The target is the small ribosomal subunit protein bS16, a component of the bacterial ribosome. Its site spans strands, the adjoining loops and a helical stretch, and mixes nonpolar patches with charged side chains.

Target sequence: MVRLRLTRVGKKKQPSYRLVAANSTSPRDGRFIEILGHYNPLTDPPTVVFKEDKILAWLQKGAQPTDAVKQLLVTGGIWQKFTGKEHKWPEPPKQEPAPSPAPEASVPSEAVKEPVETA

Starting binder, a 71-residue minibinder that meets the site with two helices: GLEELLILLERLFRMLDSLLASAITFDYIYPGSYYYKRIMRIFRKMIIALTDAIDEVEEAIEEEEEALRHQ

The predicted pose of the binder on its target:
Amino acid sequence: MVRLRLTRVGKKKQPSYRLVAANSTSPRDGRFIEILGHYNPLTDPPTVVFKEDKILAWLQKGAQPTDAVKQLLVTGGIWQKFTGKEHKWPEPPKQEPAPSPAPEASVPSEAVKEPVETA
Amino acid sequence: GLEELLILLERLFRMLDSLLASAITFDYIYPGSYYYKRIMRIFRKMIIALTDAIDEVEEAIEEEEEALRHQ
């Protein structure tokens, strides 16, 4: 059975991950069949690269992704192409703006500033 | 012993996969969230800590295997 999994690369305290197709009997950070992309969660924003055609080919052969790989494929739209269905995320908590520092203060304060000469 | 360490290692790998899945989900759902940078920083710290724990268990497994060869 082939799995699509993240295998660790990168140095100590700076893990990065390679998306791979590997046999389920292989060690989790060991031998793999093919590199399918990479994911670095430590960059801002996180780095994601996919080899989409290869990923879809493995999925069509019945390869099973881990939960992390599946979520990556969903974020990249590849999972939706494979299933032909829209993915439904859990409802997020209500996304309120941060407490405004002073919602009433920004407008009603004296807005007249000394005009700096523009000539 | 060695068998217990191997079981622990497998569990740590499963925990890491779940943690990565959660971080990826959060990053996708809340990229414009006021709390985004703070919560992503926490996820990154957790990922580092868990990989450090995995490294320590792998080292302990190596030491146990070496000890068994030199008994």
């Amino acid at each position: 059975m082939v799995r699509l999994r993240l295998t660790r690369v990168g140095k100590k305290k700076q893990p990065s991950y390679r998306l791979v197709a590997a046999n389920s009997t292989s060690p989790r950070d060991g031998r793999f069949i093919e590199i399918l992309g990479h994911y670095n969660p430590l960059t801002d924003p996180p780095t994601v690269v996919f080899k989409e055609d290869k990923i879809l080919a493995w999925l069509q052969k019945g390869a099973q992704p881990t939960d992390a790989v599946k979520q990556l494929l969903v974020t990249g739209g590849i999972w939706q192409k494979f299933t032909g269905k829209e993915h439904k995320w859990p409802e997020p908590p209500k996304q309120e703006p941060a407490p405004s520092p002073a919602p009433e203060a920004s407008v009603p304060s004296e807005a007249v500033k000394e005009p700096v000469e523009t000539a | 012993g060695l068998e217990e360490l191997l079981i622990l290692l497998e569990r740590l790998f499963r925990m890491l996969d779940s943690l990565l899945a959660s971080a990826i989900t959060f990053d996708y759902i809340y990229p414009g969230s006021y709390y985004y940078k703070r919560i992503m920083r926490i996820f990154r710290k957790m990922i580092i800590a868990l990989t450090d724990a995995i490294d320590e268990v792998e080292e302990a497994i190596e030491e146990e295997e070496e000890a068994l060869r030199h008994q």

Every structure here, and every gain, loss or tie, is a computational estimate rather than a measurement. Each variant is built on the best design so far and compared with it, and its replacements are carried forward only if it comes out ahead.

## Variant 1: F13Y, L16N, D27N

On the binder's first helix, F13 rests against target R28 and D29, L16 against target Y17, and D27 against target P46. The predicted binding outcome for F13Y, L16N and D27N is a gain, and all are carried forward.

Y13 keeps the contact with target R28, N16 hydrogen-bonds to target Y17, and N27 stays on target P46. The new bond may help, as may removing a charge beside a nonpolar proline, but their effects cannot be separated.

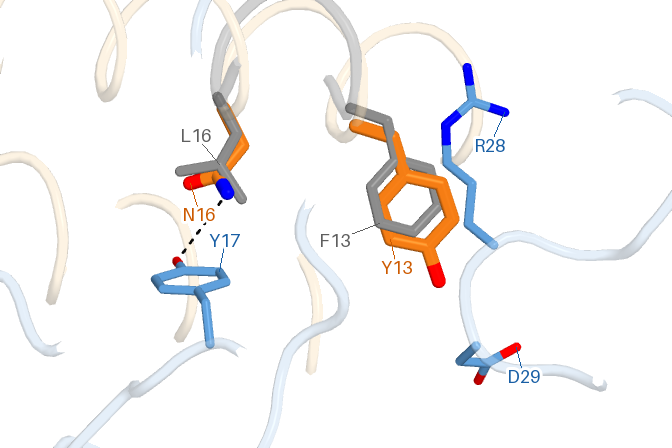
F13Y and L16N near target Y17, R28 and D29, with old side chains gray, new ones orange and target residues blue. The close-ups each come from a single predicted structure, whose polar contacts are dashed; some don't hold up in repeat predictions, and the text doesn't count them.

## Variant 2: L20A, D52E

Binder L20 lies against target Y17, while D52, on the second helix, forms a salt bridge with target K13. Following L20A and D52E, the binder is expected to bind far less tightly.

No reliable pose emerges. Alanine may leave a hollow beside the tyrosine ring, and the longer glutamate may misplace its charge.

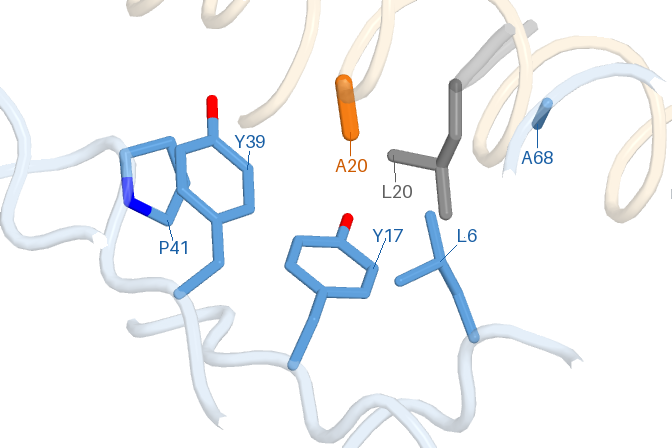
L20A amid target L6, Y17, Y39, P41 and A68.

## Variant 3: L20I, T51F

The binder is altered by L20I, at the contact with target Y17, and T51F, where threonine touches target P15. Its modelled grip is thereby loosened.

I20 reaches target L6, Y17, Y39 and A68, and F51 spreads over target R8, P15 and Y17. However, binder I24 loses target A68, and the D52 salt bridge breaks. The added contacts seem to come at the expense of the existing fit.

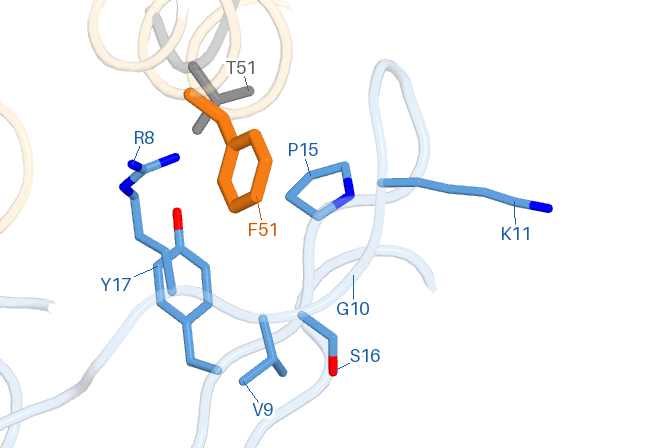
T51F beside target R8, P15 and Y17.

## Variant 4: A21R, I48V

Binder A21 sits against target D67 and A68, and I48 against target K13 and L42. When A21R and I48V are introduced, the predicted complex is about as tight as before.

R21 adds target Q71, V48 adds target P15, and binder E59 pairs with target K12. These extra contacts bring no evident benefit, and neither replacement is kept.

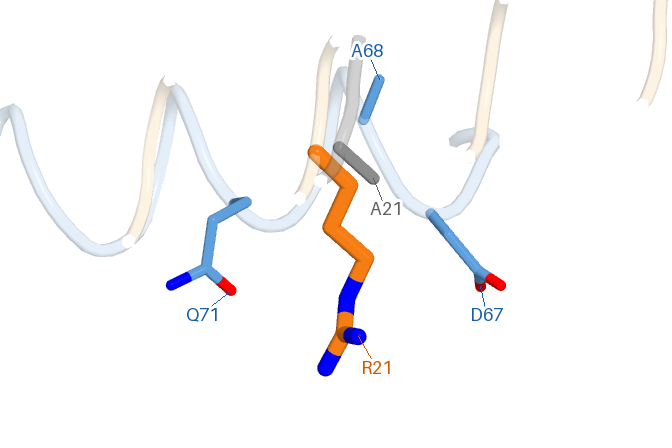
A21R with target D67, A68 and Q71.

## Variant 5: I29L, T51S

Binder I29 touches target W89 and P92, and T51 touches target P15. Relative to the best design so far, the variant with I29L and T51S is predicted to bind better, and both are carried forward.

L29 retains only target W89, S51 stays on target P15, and binder N16 loses its hydrogen bond. The contacts do not explain the gain. Both replacements remove a β-branched side chain, which may suit the helices better.

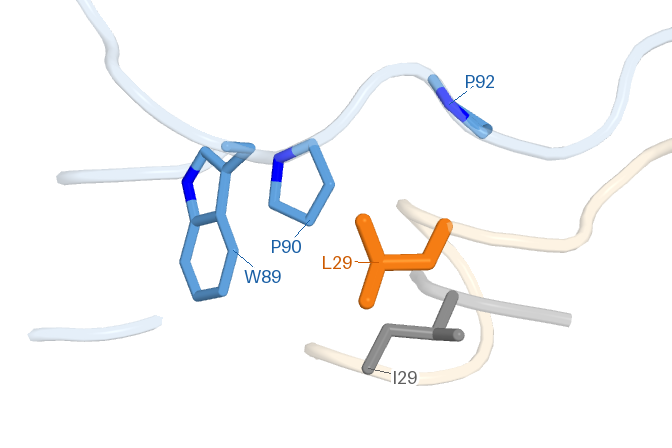
I29L near target W89, P90 and P92.

## Variant 6: N16S, T25Y, Y35I

Binder N16 now only grazes target Y17, T25 hydrogen-bonds to target Q71 and touches W89, and Y35 has no stable contact. From what the model says, N16S, T25Y and Y35I together likely diminish binding sharply.

The binder cannot be placed with confidence. T25Y is a plausible cause, since it swaps a small hydrogen-bonding residue for a large ring, but it is not tested alone.

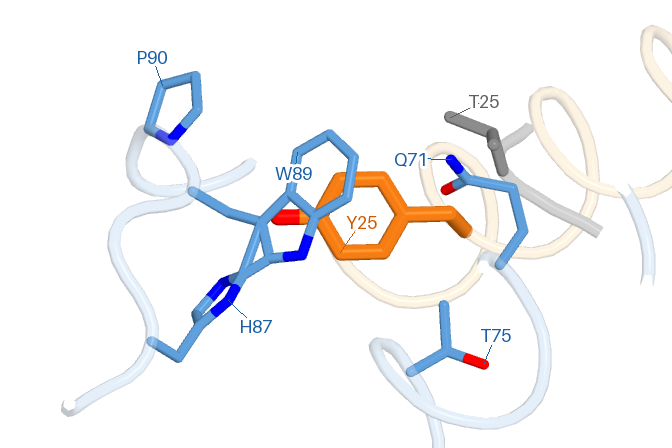
T25Y laid onto the earlier design's pose, near target Q71, T75 and W89.

## Variant 7: D17E, Y36W

Binder D17 hydrogen-bonds to target T66 and the backbone of D67 and A68, despite the nearby like charge. Binder Y36 brushes target D44 and P46. The computed outcome for D17E and Y36W is a large loss.

No dependable pose remains. Backbone hydrogen bonds demand precise geometry, which glutamate's extra carbon could spoil, though the tryptophan may also contribute.

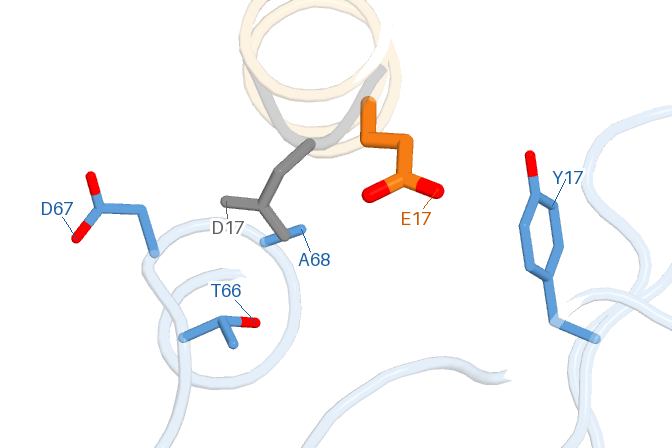
D17E beside target T66, D67 and A68.

## Variant 8: M40W, S51D

Binder M40 skims target P46, and S51 touches target P15. Following M40W and S51D, the binder is expected to bind about as tightly as the best design so far.

W40 settles on target P46 and D51 forms a salt bridge with target R8. Meanwhile, binder E10 and R44 lose their bridges to target R28 and D44, and binder I48 leaves target K13. Gains and losses may cancel.

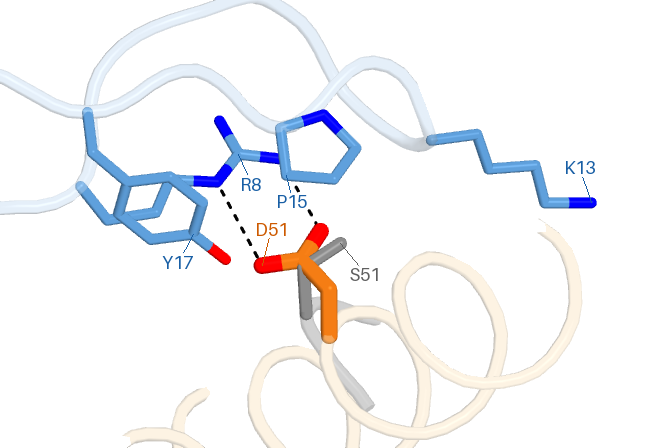
S51D with target R8, K13, P15 and Y17.

## Variant 9: Y35E, A67R

The binder is altered by Y35E and A67R, at second-helix positions without lasting target contacts. Its predicted grip is thereby left about as it was.

Neither new side chain engages the target, which probably explains why the added charges matter little.

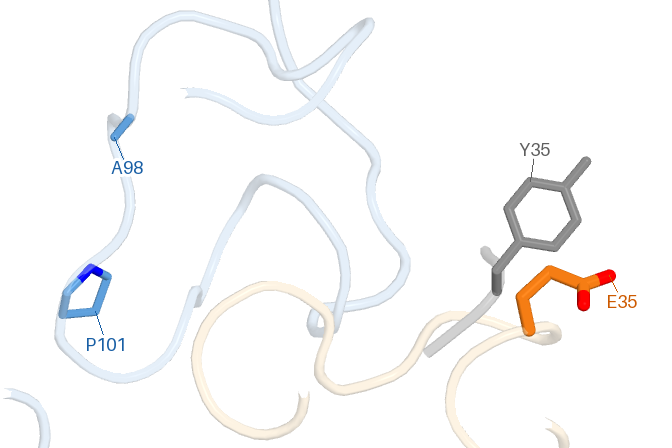
Y35E with target A98 and P101.

## Variant 10: Y35S, S51A, E62A

Binder S51 contacts target P15, whereas Y35 and E62 have no steady partners. When Y35S, S51A and E62A are introduced, the modelled complex is essentially no different in strength.

A51 still touches target P15, and the other positions remain unengaged. The serine hydroxyl appears dispensable.

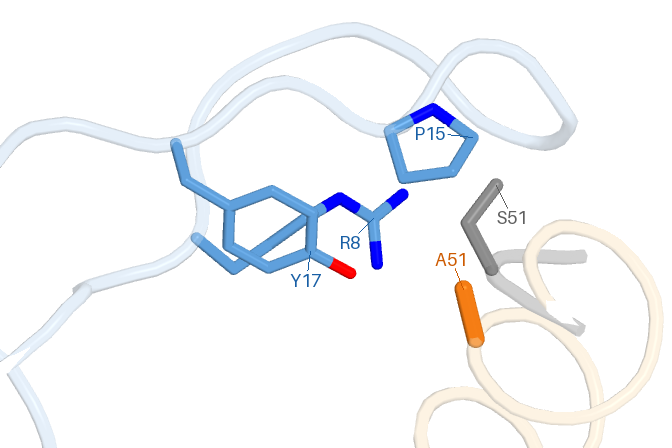
S51A near target R8, P15 and Y17.

## Variant 11: Y30I, Y36V, D52W

Binder Y30, in the connecting loop, touches target P93; Y36 grazes target D44 and P46; and D52 pairs with target K13. Relative to the best design so far, the combination of Y30I, Y36V and D52W is predicted to bind worse.

I30 and V36 lose their contacts. W52 lies along target K12 and K13 and hydrogen-bonds to the K12 backbone. Even with new polar contacts elsewhere, this apparently fails to offset the lost salt bridge and tyrosine contacts.

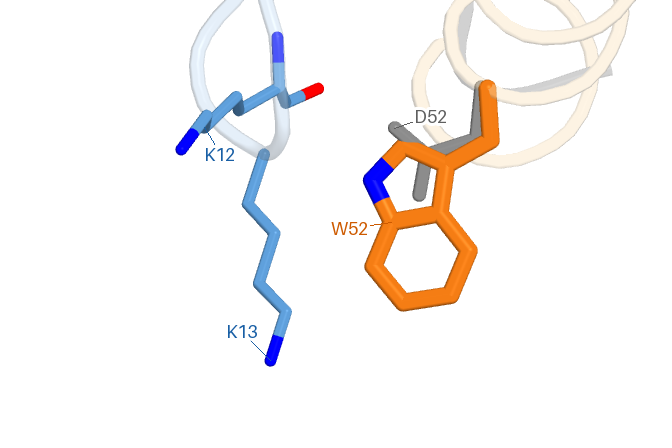
D52W beside target K12 and K13.

## Variant 12: A23F, E58K

Binder A23 makes no steady contact, and E58 sits near the like charge of target D29. From what the model says, A23F with E58K likely enhances binding, and both are carried forward.

F23 packs against target Y39, P41 and P46, a nonpolar patch well suited to an aromatic ring. Binder L20 also reaches target P41 and N16 regains its hydrogen bond, although R44 loses its salt bridge. K58 finds no partner but may relieve repulsion, so either replacement could contribute.

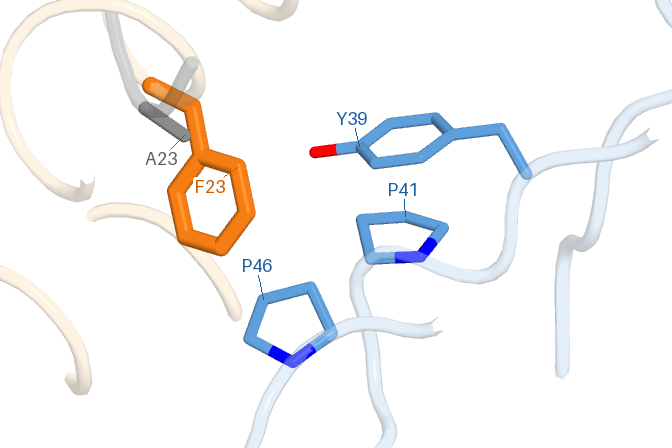
A23F with target Y39, P41 and P46.

## Variant 13: Y28I, R44Y

Binder Y28 lies against target T75 and W89. Binder R44 hydrogen-bonds to the backbone of target P41 and T43 and touches L42. The predicted outcome for Y28I and R44Y is a loss.

I28 keeps its partners, but Y44 retains only target L42, and contacts made by binder F23, T25 and N27 slip away. Tyrosine probably cannot match arginine's ability to donate hydrogen bonds to several backbone carbonyls.

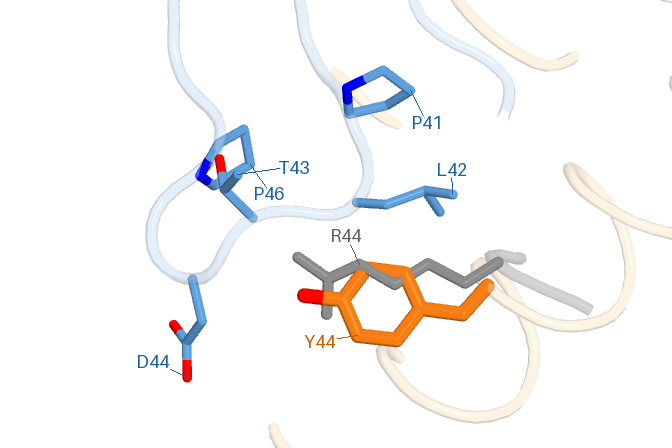
R44Y by the target loop spanning P41 to P46.

## Variant 14: S51V, D52E

Binder S51 touches target P15, and D52 bridges to target K13. Following S51V and D52E, the binder is expected to bind less tightly.

V51 stays on the proline, but E52 hardly reaches the lysine, suggesting that length matters as well as charge. Valine also restores β-branching. A pose survives here, hinting that L20A contributed to the larger loss in variant 2.

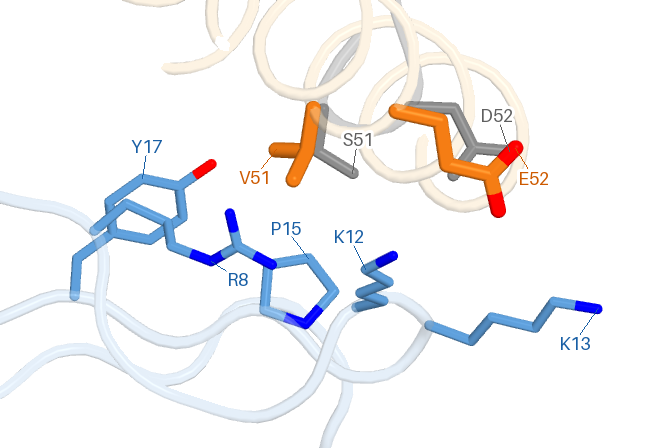
S51V and D52E near target R8, K13 and P15.

## Variant 15: F23Y, S51W

The binder is altered by F23Y, on the patch of target Y39, P41 and P46, and S51W, next to target P15. Its computed grip is thereby loosened.

The pose shifts. Y23 hydrogen-bonds to the target P41 backbone but leaves Y39 and P46. W51 makes broad contact around target R8 and Y17, while binder R44 loses its bond to target P41 and I48 leaves target L42. The bulky indole may lever the binder out of position.

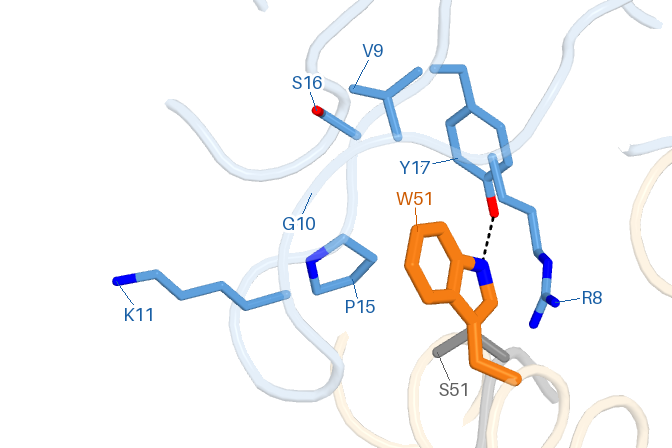
S51W among target R8, V9, P15, S16 and Y17.

## Variant 16: A21Y, I47S

Binder A21 faces target D67 and A68, and I47 rests on target P41. When A21Y and I47S are introduced, the predicted complex is much weaker.

No trustworthy pose is found. Serine may strip nonpolar cover from the proline, and a rigid tyrosine may crowd a spot that accommodated flexible arginine.

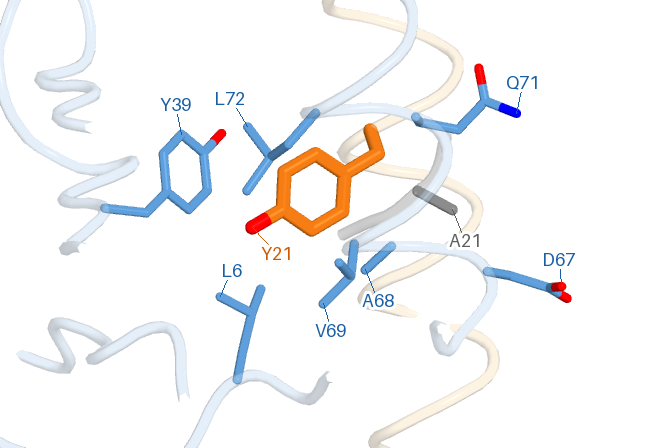
A21Y laid onto the earlier design's pose, near target D67, A68 and Q71.

## Variant 17: N27V, I47M

Binder N27 touches target P46, and I47 touches target P41. Relative to the best design so far, the variant with N27V and I47M is predicted to bind worse.

Both keep their partners, and binder S51 gains a hydrogen bond to target R8. The contacts leave the loss unexplained.

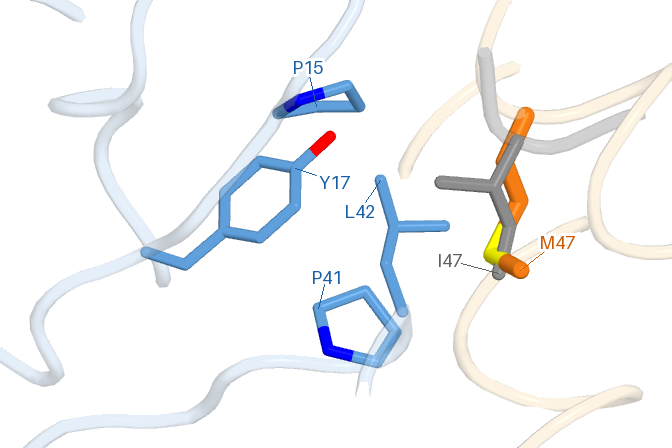
I47M near target P15, Y17, P41 and L42.

## Variant 18: Y28L, L29Y, S51F

Binder Y28 contacts target T75 and W89, L29 contacts target W89, and S51 contacts target P15. From what the model says, Y28L, L29Y and S51F likely diminish binding.

L28 keeps its partners, Y29 hydrogen-bonds to the target W89 backbone, and F51 extends to target R8, G10 and Y17. Yet the D52 salt bridge breaks, and binder L20 and F23 lose target P41 and Y39, respectively. Again, a ring at position 51 accompanies disruption nearby, suggesting crowding.

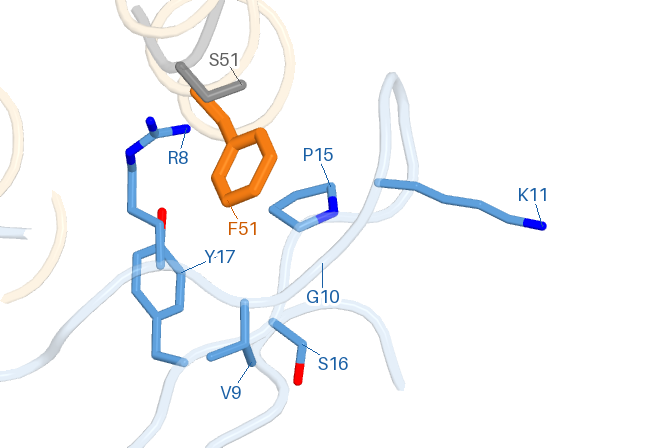
S51F beside target R8, G10, P15 and Y17.

## Variant 19: L9N, L29I, S51T

Binder L9 has no steady target contact, L29 touches target W89, and S51 touches target P15. The computed outcome for L9N, L29I and S51T is a loss.

I29 adds target P90, T51 stays on target P15, and N9 remains unengaged. Undoing variant 5 with a loss fits a preference against β-branching at these positions, though L9N could also destabilize the helix.

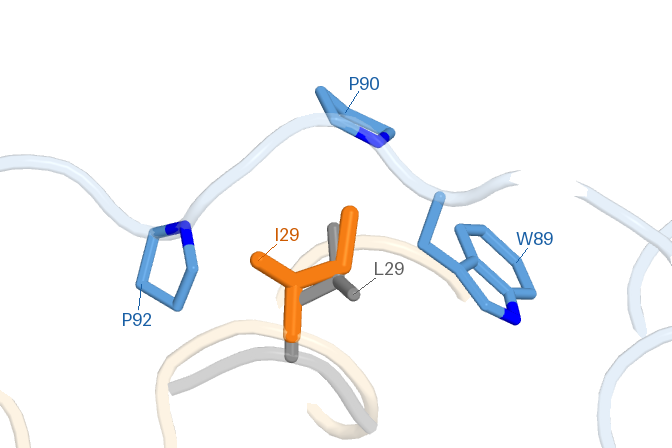
L29I near target W89, P90 and P92.

## What the target wants

The best design overall is variant 12, carrying F13Y, L16N, A23F, D27N, I29L, T51S and E58K. It is predicted to bind far better than the starting design, with a confidently modelled interface.

Final sequence: GLEELLILLERLYRMNDSLLASFITFNYLYPGSYYYKRIMRIFRKMIIALSDAIDEVKEAIEEEEEALRHQ

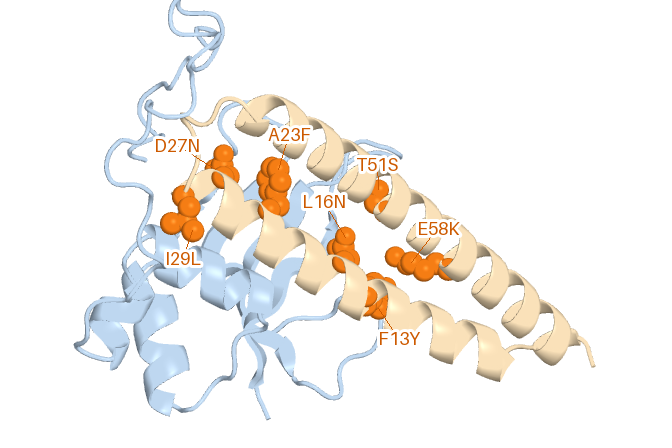
The final complex, with the target pale blue, the binder pale orange and side chains that differ from the start as orange spheres.

The predictions favor a nonpolar center on the first helix: binder L20 against target Y17 and P41, F23 across target Y39, P41 and P46, and I24 against target Y39, A68, Q71 and L72. Binder Y28 and L29 cover target W89, while I47 and I48 cover target P41 and L42.

Around this, they favor polar side chains of the right reach: binder D17 at target T66 to A68, N16 at target Y17, T25 at target Q71, R44 at the target loop backbone, and D52 and D55 opposite target K13 and R8. Binder position 51 does best with a small residue lacking β-branching, while position 35 tolerates varied side chains.

Since the replacements came in groups, individual preferences remain inferences. The predictions argue against rings at binder positions 21, 25 and 51, shrinking L20 or I47, lengthening D17 or D52, and adding contacts that displace those already in place.